Biochemist: The target is a prokineticin domain-containing protein from Araneidae, and the binder is an 83-residue minibinder.

Target sequence: MKYFLVLVLCLFLVKEGTAKCCDGPEDCGPGECCTSKGKYGWCEKFSEKDEECARGVLSSGLYPNRCPCVEGFECKPTKEYYYKGLAIPTDYKCVN

Starting design: GEQEEFERLIYDPDFGKNLSKLLNEAAKTGDKSELEKLLSLSKAKRYKEKVKKMIEKDPDSPNIKYYKGLFKLFEAHIKILQQ

Here is the predicted structure of the unmutated complex.
């Protein structure tokens, strides 16, 4: 009986660990954001060290393509791309 | 609407780099077709004004360097398409 309850709980937790649709941050679990990838929102984990991150949030509360960084990291540009001497910040990644 | 479309574009992680690459390619080759596919002249003018307002609204934004860069890139985009 204990193993059955533990097994059911583990299966439930694994099922909860899969990406799910969202319409806003309230639909996602702790440490997740609602990313907007075209037609639908998907819950994804906050970006970790050296991962791409969102530099902005849509008015709807959704993040385009990537999440913000986990606590302790900041989303900062790591490279610049140049157009006629103008430096454009690029390659935003989570750094500390 | 157009405001959300604008936000999705500028907050795409690669947009600033991709626009800069297309501007450099157009300057090098004279072929502006990819610039026009990305943003029509009228959209580029409207998006330039949108980013100008963002700069004015929050000049202390953590993204202020990016917004100012985008403003200049949109100016260059418009200039090339008008030639």
């Amino acid at each position: 009986m204990k193993y059955f309850l533990v097994l059911v709980l583990c299966l439930f937790l694994v099922k909860e660990g899969t990406a799910k649709c969202c319409d806003g941050p309230e639909d996602c679990g702790p440490g997740e954001c609602c990313t907007s990838k075209g037609k639908y929102g998907w819950c994804e984990k906050f970006s970790e060290k050296d991962e791409e991150c969102a530099r902005g949030v849509l008015s709807s509360g959704l993040y385009p393509n990537r999440c913000p960084c986990v606590e302790g990291f900041e989303c900062k540009p790591t490279k610049e791309y140049y157009y006629k001497g103008l430096a454009i910040p690029t390659d935003y990644k989570c750094v500390n | 609407g157009e405001q959300e479309e604008f936000e999705r574009l500028i907050y795409d992680p690669d947009f600033g780099k991709n626009l800069s690459k297309l501007l450099n390619e157009a300057a090098k080759t004279g072929d502006k077709s990819e610039l026009e596919k990305l943003l029509s002249l009228s959209k580029a003018k409207r998006y330039k004004e949108k980013v100008k307002k963002m700069i004015e609204k929050d000049p202390d934004s953590p993204n202020i360097k990016y917004y100012k860069g985008l403003f200049k890139l949109f100016e260059a985009h418009i200039k090339i398409l008008q030639q």

How does the binder sit?

Structural biologist: Helix 1 and the following loop lie against the target's loop residues, including Arg55 to Ser59. Helices 2 and 5 cover the target strands bearing Tyr81, Tyr83, Leu86 and Ile88. All structures here are computed, and each effect reflects a model's assessment of the interface, not a measurement.

Biochemist: The first round changes the binder by p.Ala27Gly. What happens?

Structural biologist: Ala27, in helix 2, has no stable contact with the target. Predicted binding is about the same. Glycine makes none either, so the methyl group seems dispensable. Substitutions enter the working design only when they rank higher.

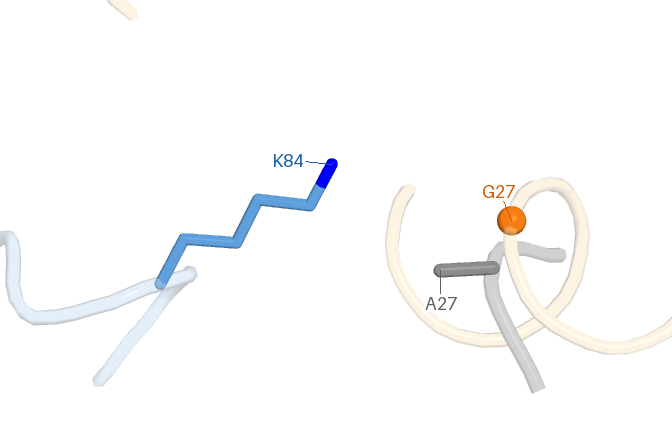
Binder p.Ala27Gly and target Lys84, with the old side chain gray, the new one orange and target residues blue. The close-ups each come from a single predicted structure, whose polar contacts are dashed; the text goes by what most predictions agree on, which may be fewer bonds.

Biochemist: And p.Glu4Asp, in helix 1?

Structural biologist: Glu4 only grazes target Leu58 and Ser60. The ranking hardly moves. The shorter aspartate still brushes that leucine, suggesting a peripheral position.

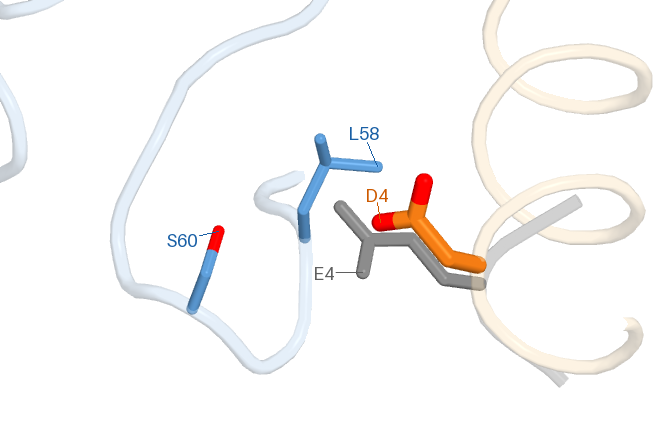
Binder p.Glu4Asp with target Leu58 and Ser60.

Biochemist: What about p.Ser20His?

Structural biologist: Ser20, in helix 2, rests against target Tyr81. The variant is predicted to bind far more weakly. It cannot be placed reliably on the target, so crowding by the larger ring is only a guess.

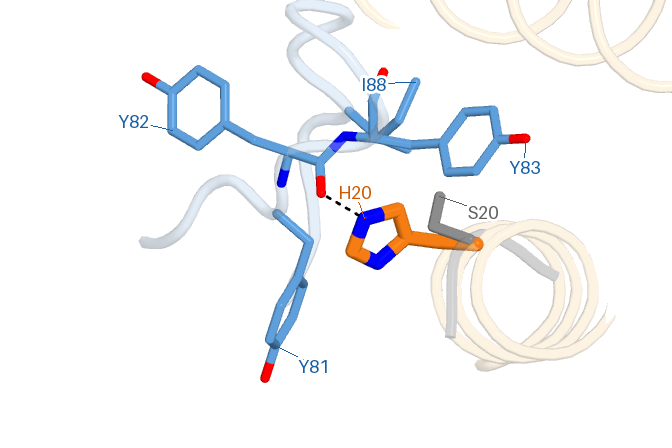
Binder p.Ser20His with target Tyr81, Tyr82, Tyr83 and Ile88.

Biochemist: How does p.Pro13Val fare?

Structural biologist: This loop proline touches target Asn65, and its backbone hydrogen-bonds to target Arg55. The predicted effect is neutral. Valine loses the packing but keeps the bond, which evidently needs no proline ring.

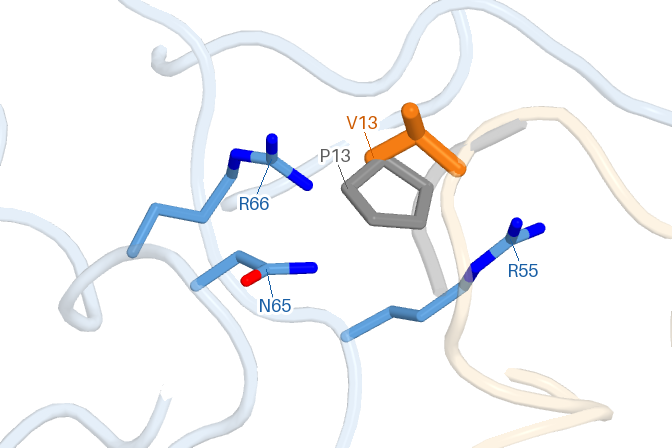
Binder p.Pro13Val with target Arg55, Asn65 and Arg66.

Biochemist: What does p.Ser20Trp do?

Structural biologist: It replaces the serine lying against target Tyr81, and is predicted to impair binding. Tryptophan contacts target Tyr81 and Tyr83 and bonds to the backbone between them, but binder Glu7, Tyr11 and Lys21 each lose a contact. Accommodating its bulk may cost more elsewhere than it gains locally.

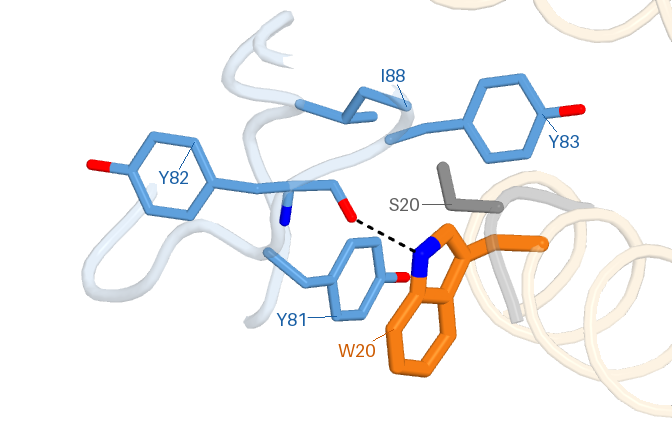
Binder p.Ser20Trp with target Tyr81, Tyr82, Tyr83 and Ile88.

Biochemist: And removing a hydroxyl with p.Tyr11Phe?

Structural biologist: Tyr11, in helix 1, lies across target Arg55, Gly56, Val57 and Pro64. The variant ranks about level. Phenylalanine retains all but the arginine contact, while binder Asp14 gains a salt bridge to target Arg66. The hydroxyl appears unnecessary.

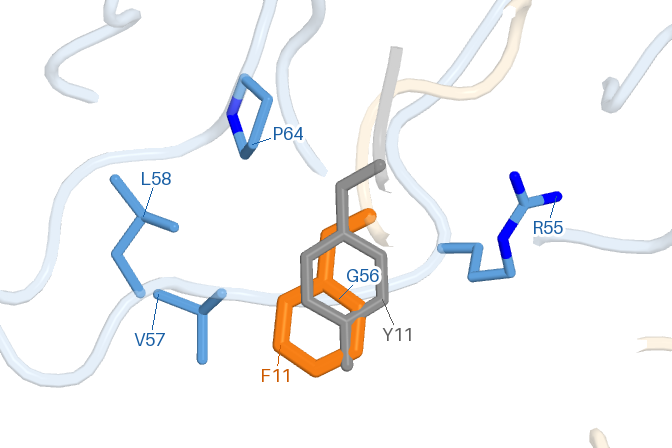
Binder p.Tyr11Phe with target Arg55 to Leu58 and Pro64.

Biochemist: What about a charge there, p.Tyr11Arg?

Structural biologist: That removes the ring from the same target patch, and predicted binding is essentially unchanged. Arginine bonds to the backbone of target Val57 and leans on target Leu58, while binder Glu7 loses its bonds to target Ser59. Gains and losses may cancel.

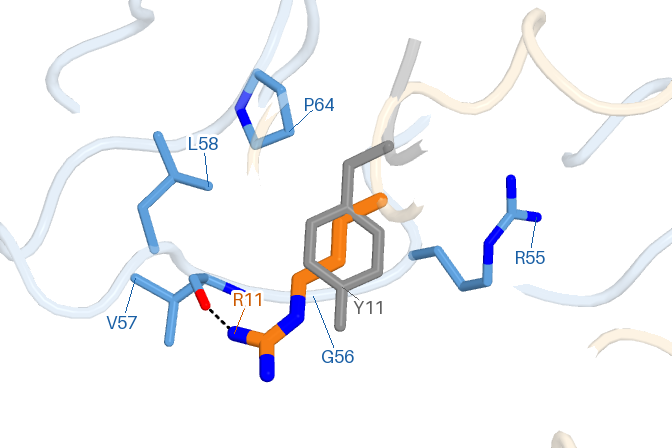
Binder p.Tyr11Arg with target Arg55 to Leu58 and Pro64.

Biochemist: What comes of p.Tyr66Thr, in helix 5?

Structural biologist: Tyr66 sits against target Arg55 and Pro89. The ranking stays much the same. Threonine trades that packing for a hydrogen bond to target Tyr92, which may compensate, although nearby contacts also rearrange.

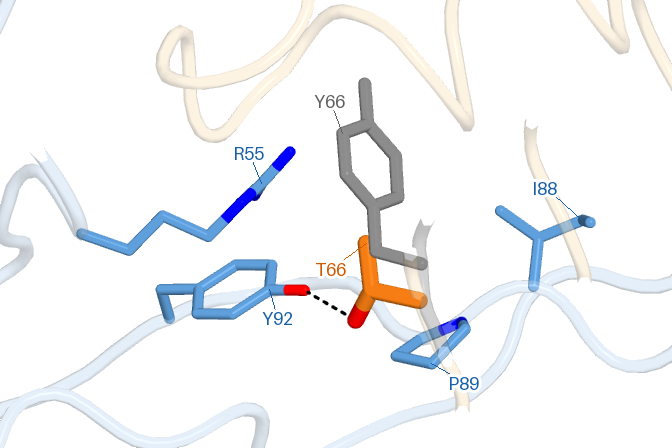
Binder p.Tyr66Thr with target Arg55, Ile88, Pro89 and Tyr92.

Biochemist: And p.Lys72Leu, along the same helix?

Structural biologist: Lys72 touches target Leu86. The predicted effect is negative. Leucine touches the same residue, so the contacts do not explain the decline. A hydrophobic neighbor is no guarantee that a more hydrophobic side chain will help.

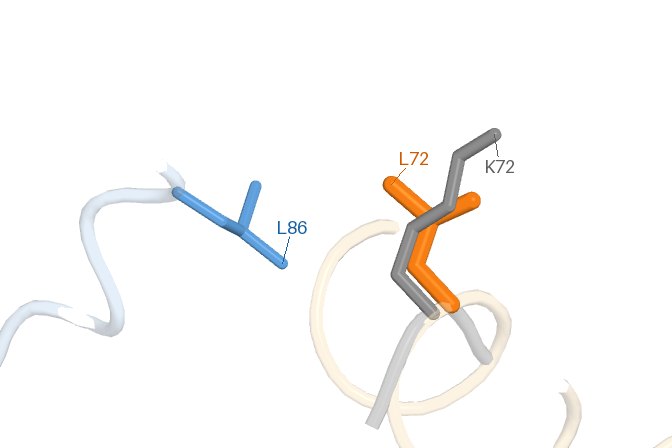
Binder p.Lys72Leu with target Leu86.

Biochemist: How about p.Asn63His?

Structural biologist: Asn63, in a binder loop, hydrogen-bonds to the backbone of target Arg55. Predicted binding barely changes. Histidine keeps the bond and also nestles against that arginine, apparently filling the same polar role.

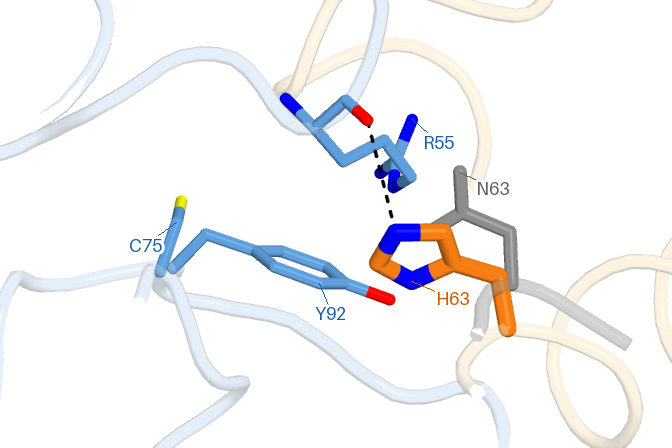
Binder p.Asn63His with target Arg55, Cys75 and Tyr92.

Biochemist: What happens with p.Leu73Tyr?

Structural biologist: Leu73, in helix 5, meets target Tyr83, Leu86 and Ile88. The variant is predicted to bind more tightly and becomes the working design. Tyrosine preserves that packing and adds hydrogen bonds to the target backbone at Tyr81, Tyr83 and Leu86. Binder Ser20 also gains a bond to the backbone of target Tyr82. The ring probably suits the hydrophobic patch while its hydroxyl satisfies backbone groups that leucine cannot.

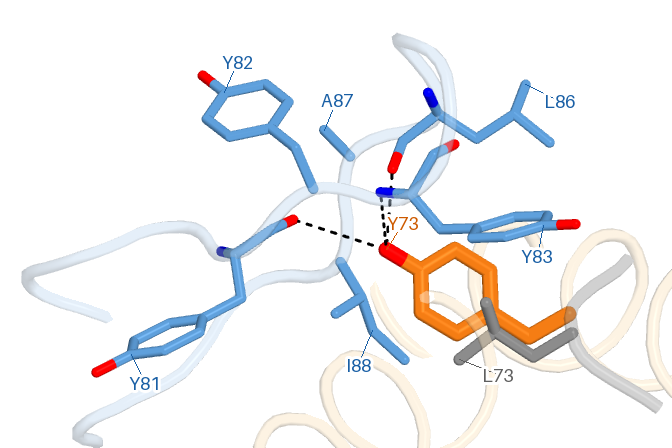
Binder p.Leu73Tyr with target Tyr81 to Tyr83 and Leu86 to Ile88.

Biochemist: On that background, what does p.Ser20Phe do?

Structural biologist: Ser20 now has that backbone bond as well as its contact with target Tyr81. The variant ranks far lower. Phenylalanine reaches target Tyr81, Tyr83 and Ile88, but the bond disappears, as does the one from binder Asn24 to target Tyr82. The ring may prevent close approach to the strand.

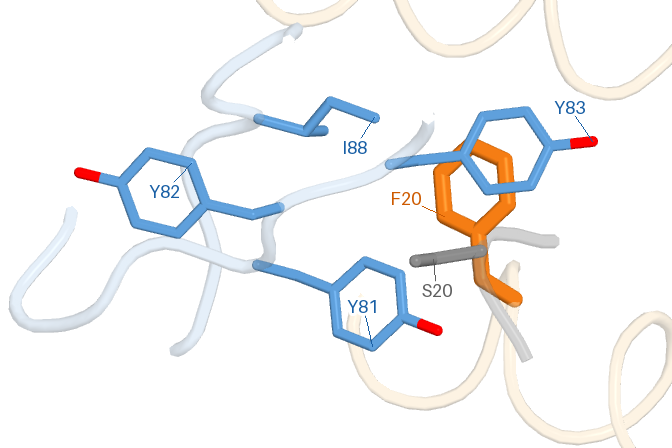
Binder p.Ser20Phe with target Tyr81, Tyr82, Tyr83 and Ile88.

Biochemist: And p.Asp12Ser?

Structural biologist: Asp12, in the loop after helix 1, bonds through its backbone to target Arg55. The substitution is predicted to improve binding and joins Tyr73 in the working design. Serine keeps the bond, and binder Pro13 replaces Ile10 as another backbone partner of that arginine. Binder Arg8 gains contacts with target Ser36 and Lys37. The benefit may be indirect, with a small neutral residue letting the loop and helix settle better.

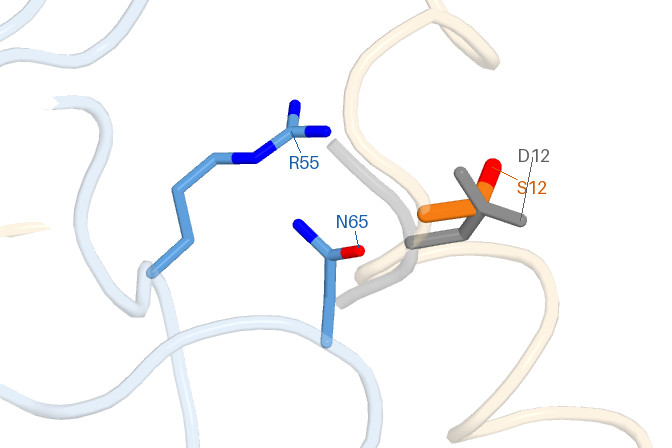
Binder p.Asp12Ser with target Arg55 and Asn65.

Biochemist: How does the round with p.Leu23Val go?

Structural biologist: Leu23, in helix 2, presses against target Tyr83. The predicted effect is strongly negative. No dependable arrangement of the complex emerges, so contacts offer no explanation. Valine's shorter reach or lower helix preference could matter.

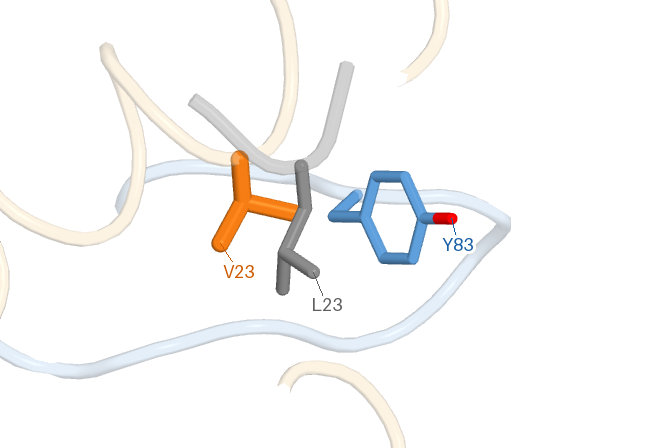
Binder p.Leu23Val with target Tyr83.

Biochemist: What about p.Asn63Asp?

Structural biologist: In the working design, Asn63 lies against target Arg55 and bonds to its backbone. The variant ranks lower. Aspartate only skims target Arg55 and Tyr92, and binder Arg8 and Pro13 lose their recent gains. Unlike asparagine and histidine, aspartate has no side-chain hydrogen-bond donor, which may matter more than a charge opposite to arginine's.

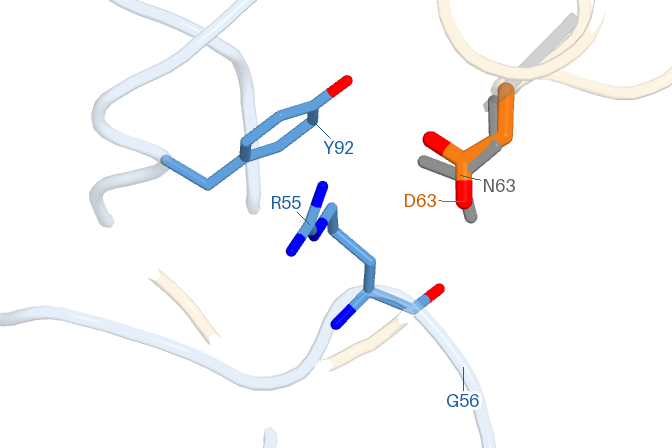
Binder p.Asn63Asp with target Arg55, Gly56 and Tyr92.

Biochemist: And p.Ser20Ile?

Structural biologist: Ser20 bonds to the backbone of target Tyr82. This substitution is predicted to impair binding severely. The binder shifts, placing isoleucine against target Tyr83, Lys84 and Leu86, while binder Ser12 and Pro13 lose their bonds to target Arg55. As with the other replacements here, limited room is a plausible cause.

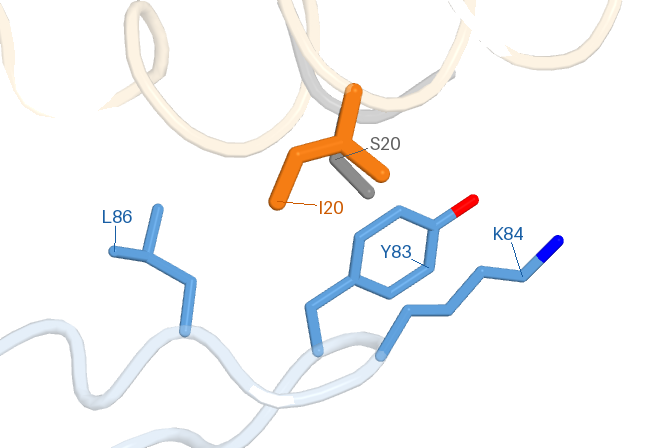
Binder p.Ser20Ile with target Tyr83, Lys84 and Leu86, the old binder overlaid on the new pose.

Biochemist: What does p.Gly16Phe do?

Structural biologist: Gly16, in helix 2, has only faint contact with target Ile88. The variant is predicted to bind much more weakly. Its placement is too uncertain to interpret, though a large ring might not fit where glycine does.

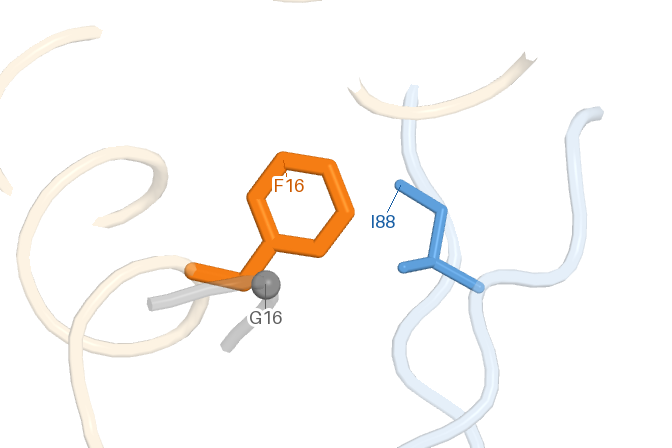
Binder p.Gly16Phe with target Ile88.

Biochemist: And reversing a charge with p.Lys17Glu?

Structural biologist: Lys17, in helix 2, leans on target Tyr81. The predicted effect is neutral. Glutamate keeps that contact and adds a hydrogen bond to the tyrosine, but lies near target Asp91, where repulsion may offset the gain.

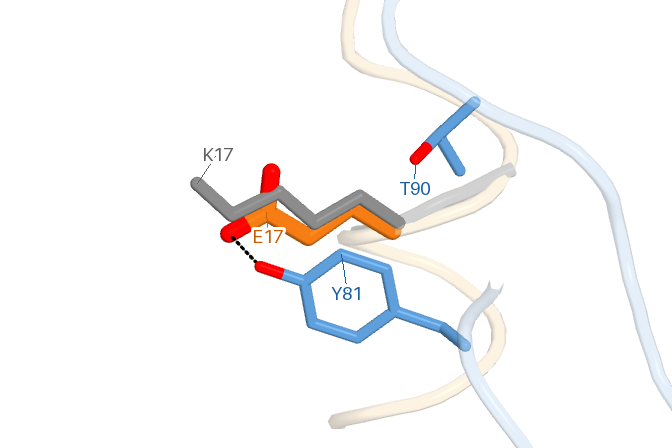
Binder p.Lys17Glu with target Tyr81 and Thr90.

Biochemist: Which design comes out best overall?

Structural biologist: The one carrying p.Leu73Tyr and p.Asp12Ser. It ranks far higher than the start, and its interface is predicted with confidence.

Final design: GEQEEFERLIYSPDFGKNLSKLLNEAAKTGDKSELEKLLSLSKAKRYKEKVKKMIEKDPDSPNIKYYKGLFKYFEAHIKILQQ

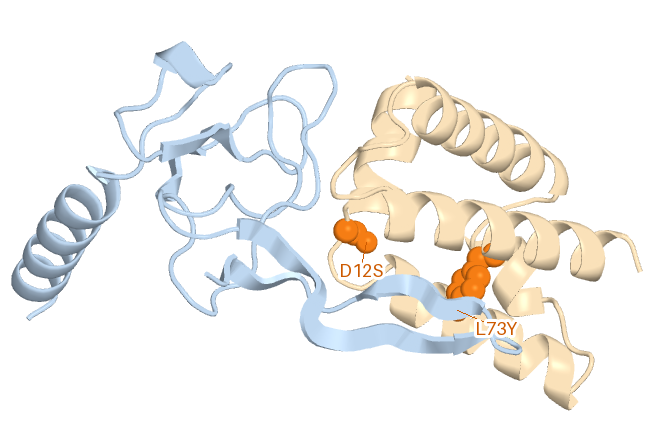
The final complex, with the target pale blue, the binder pale orange and the side chains from p.Asp12Ser and p.Leu73Tyr as orange spheres.

Biochemist: So what does this target want from a binder?

Structural biologist: Along the target strands, the predictions favor hydrophobic packing combined with hydrogen bonds to the backbone. Binder Tyr73 supplies both, Leu23 covers target Tyr83, and binder Ser20 and Asn24 engage the backbone of target Tyr82. Around target Arg55, they favor serine over aspartate at binder position 12 and a hydrogen-bond donor at 63, with binder Glu7 and Arg8 holding the neighboring target loops.

Binder positions 4, 11, 13, 17, 27 and 66 tolerate the substitutions tried. The predictions argue against bulk at 16 or 20, valine at 23, aspartate at 63 and leucine at 72. Above all, they favor keeping helix 2's small residues small where it faces the target strands, even when a larger side chain would touch more.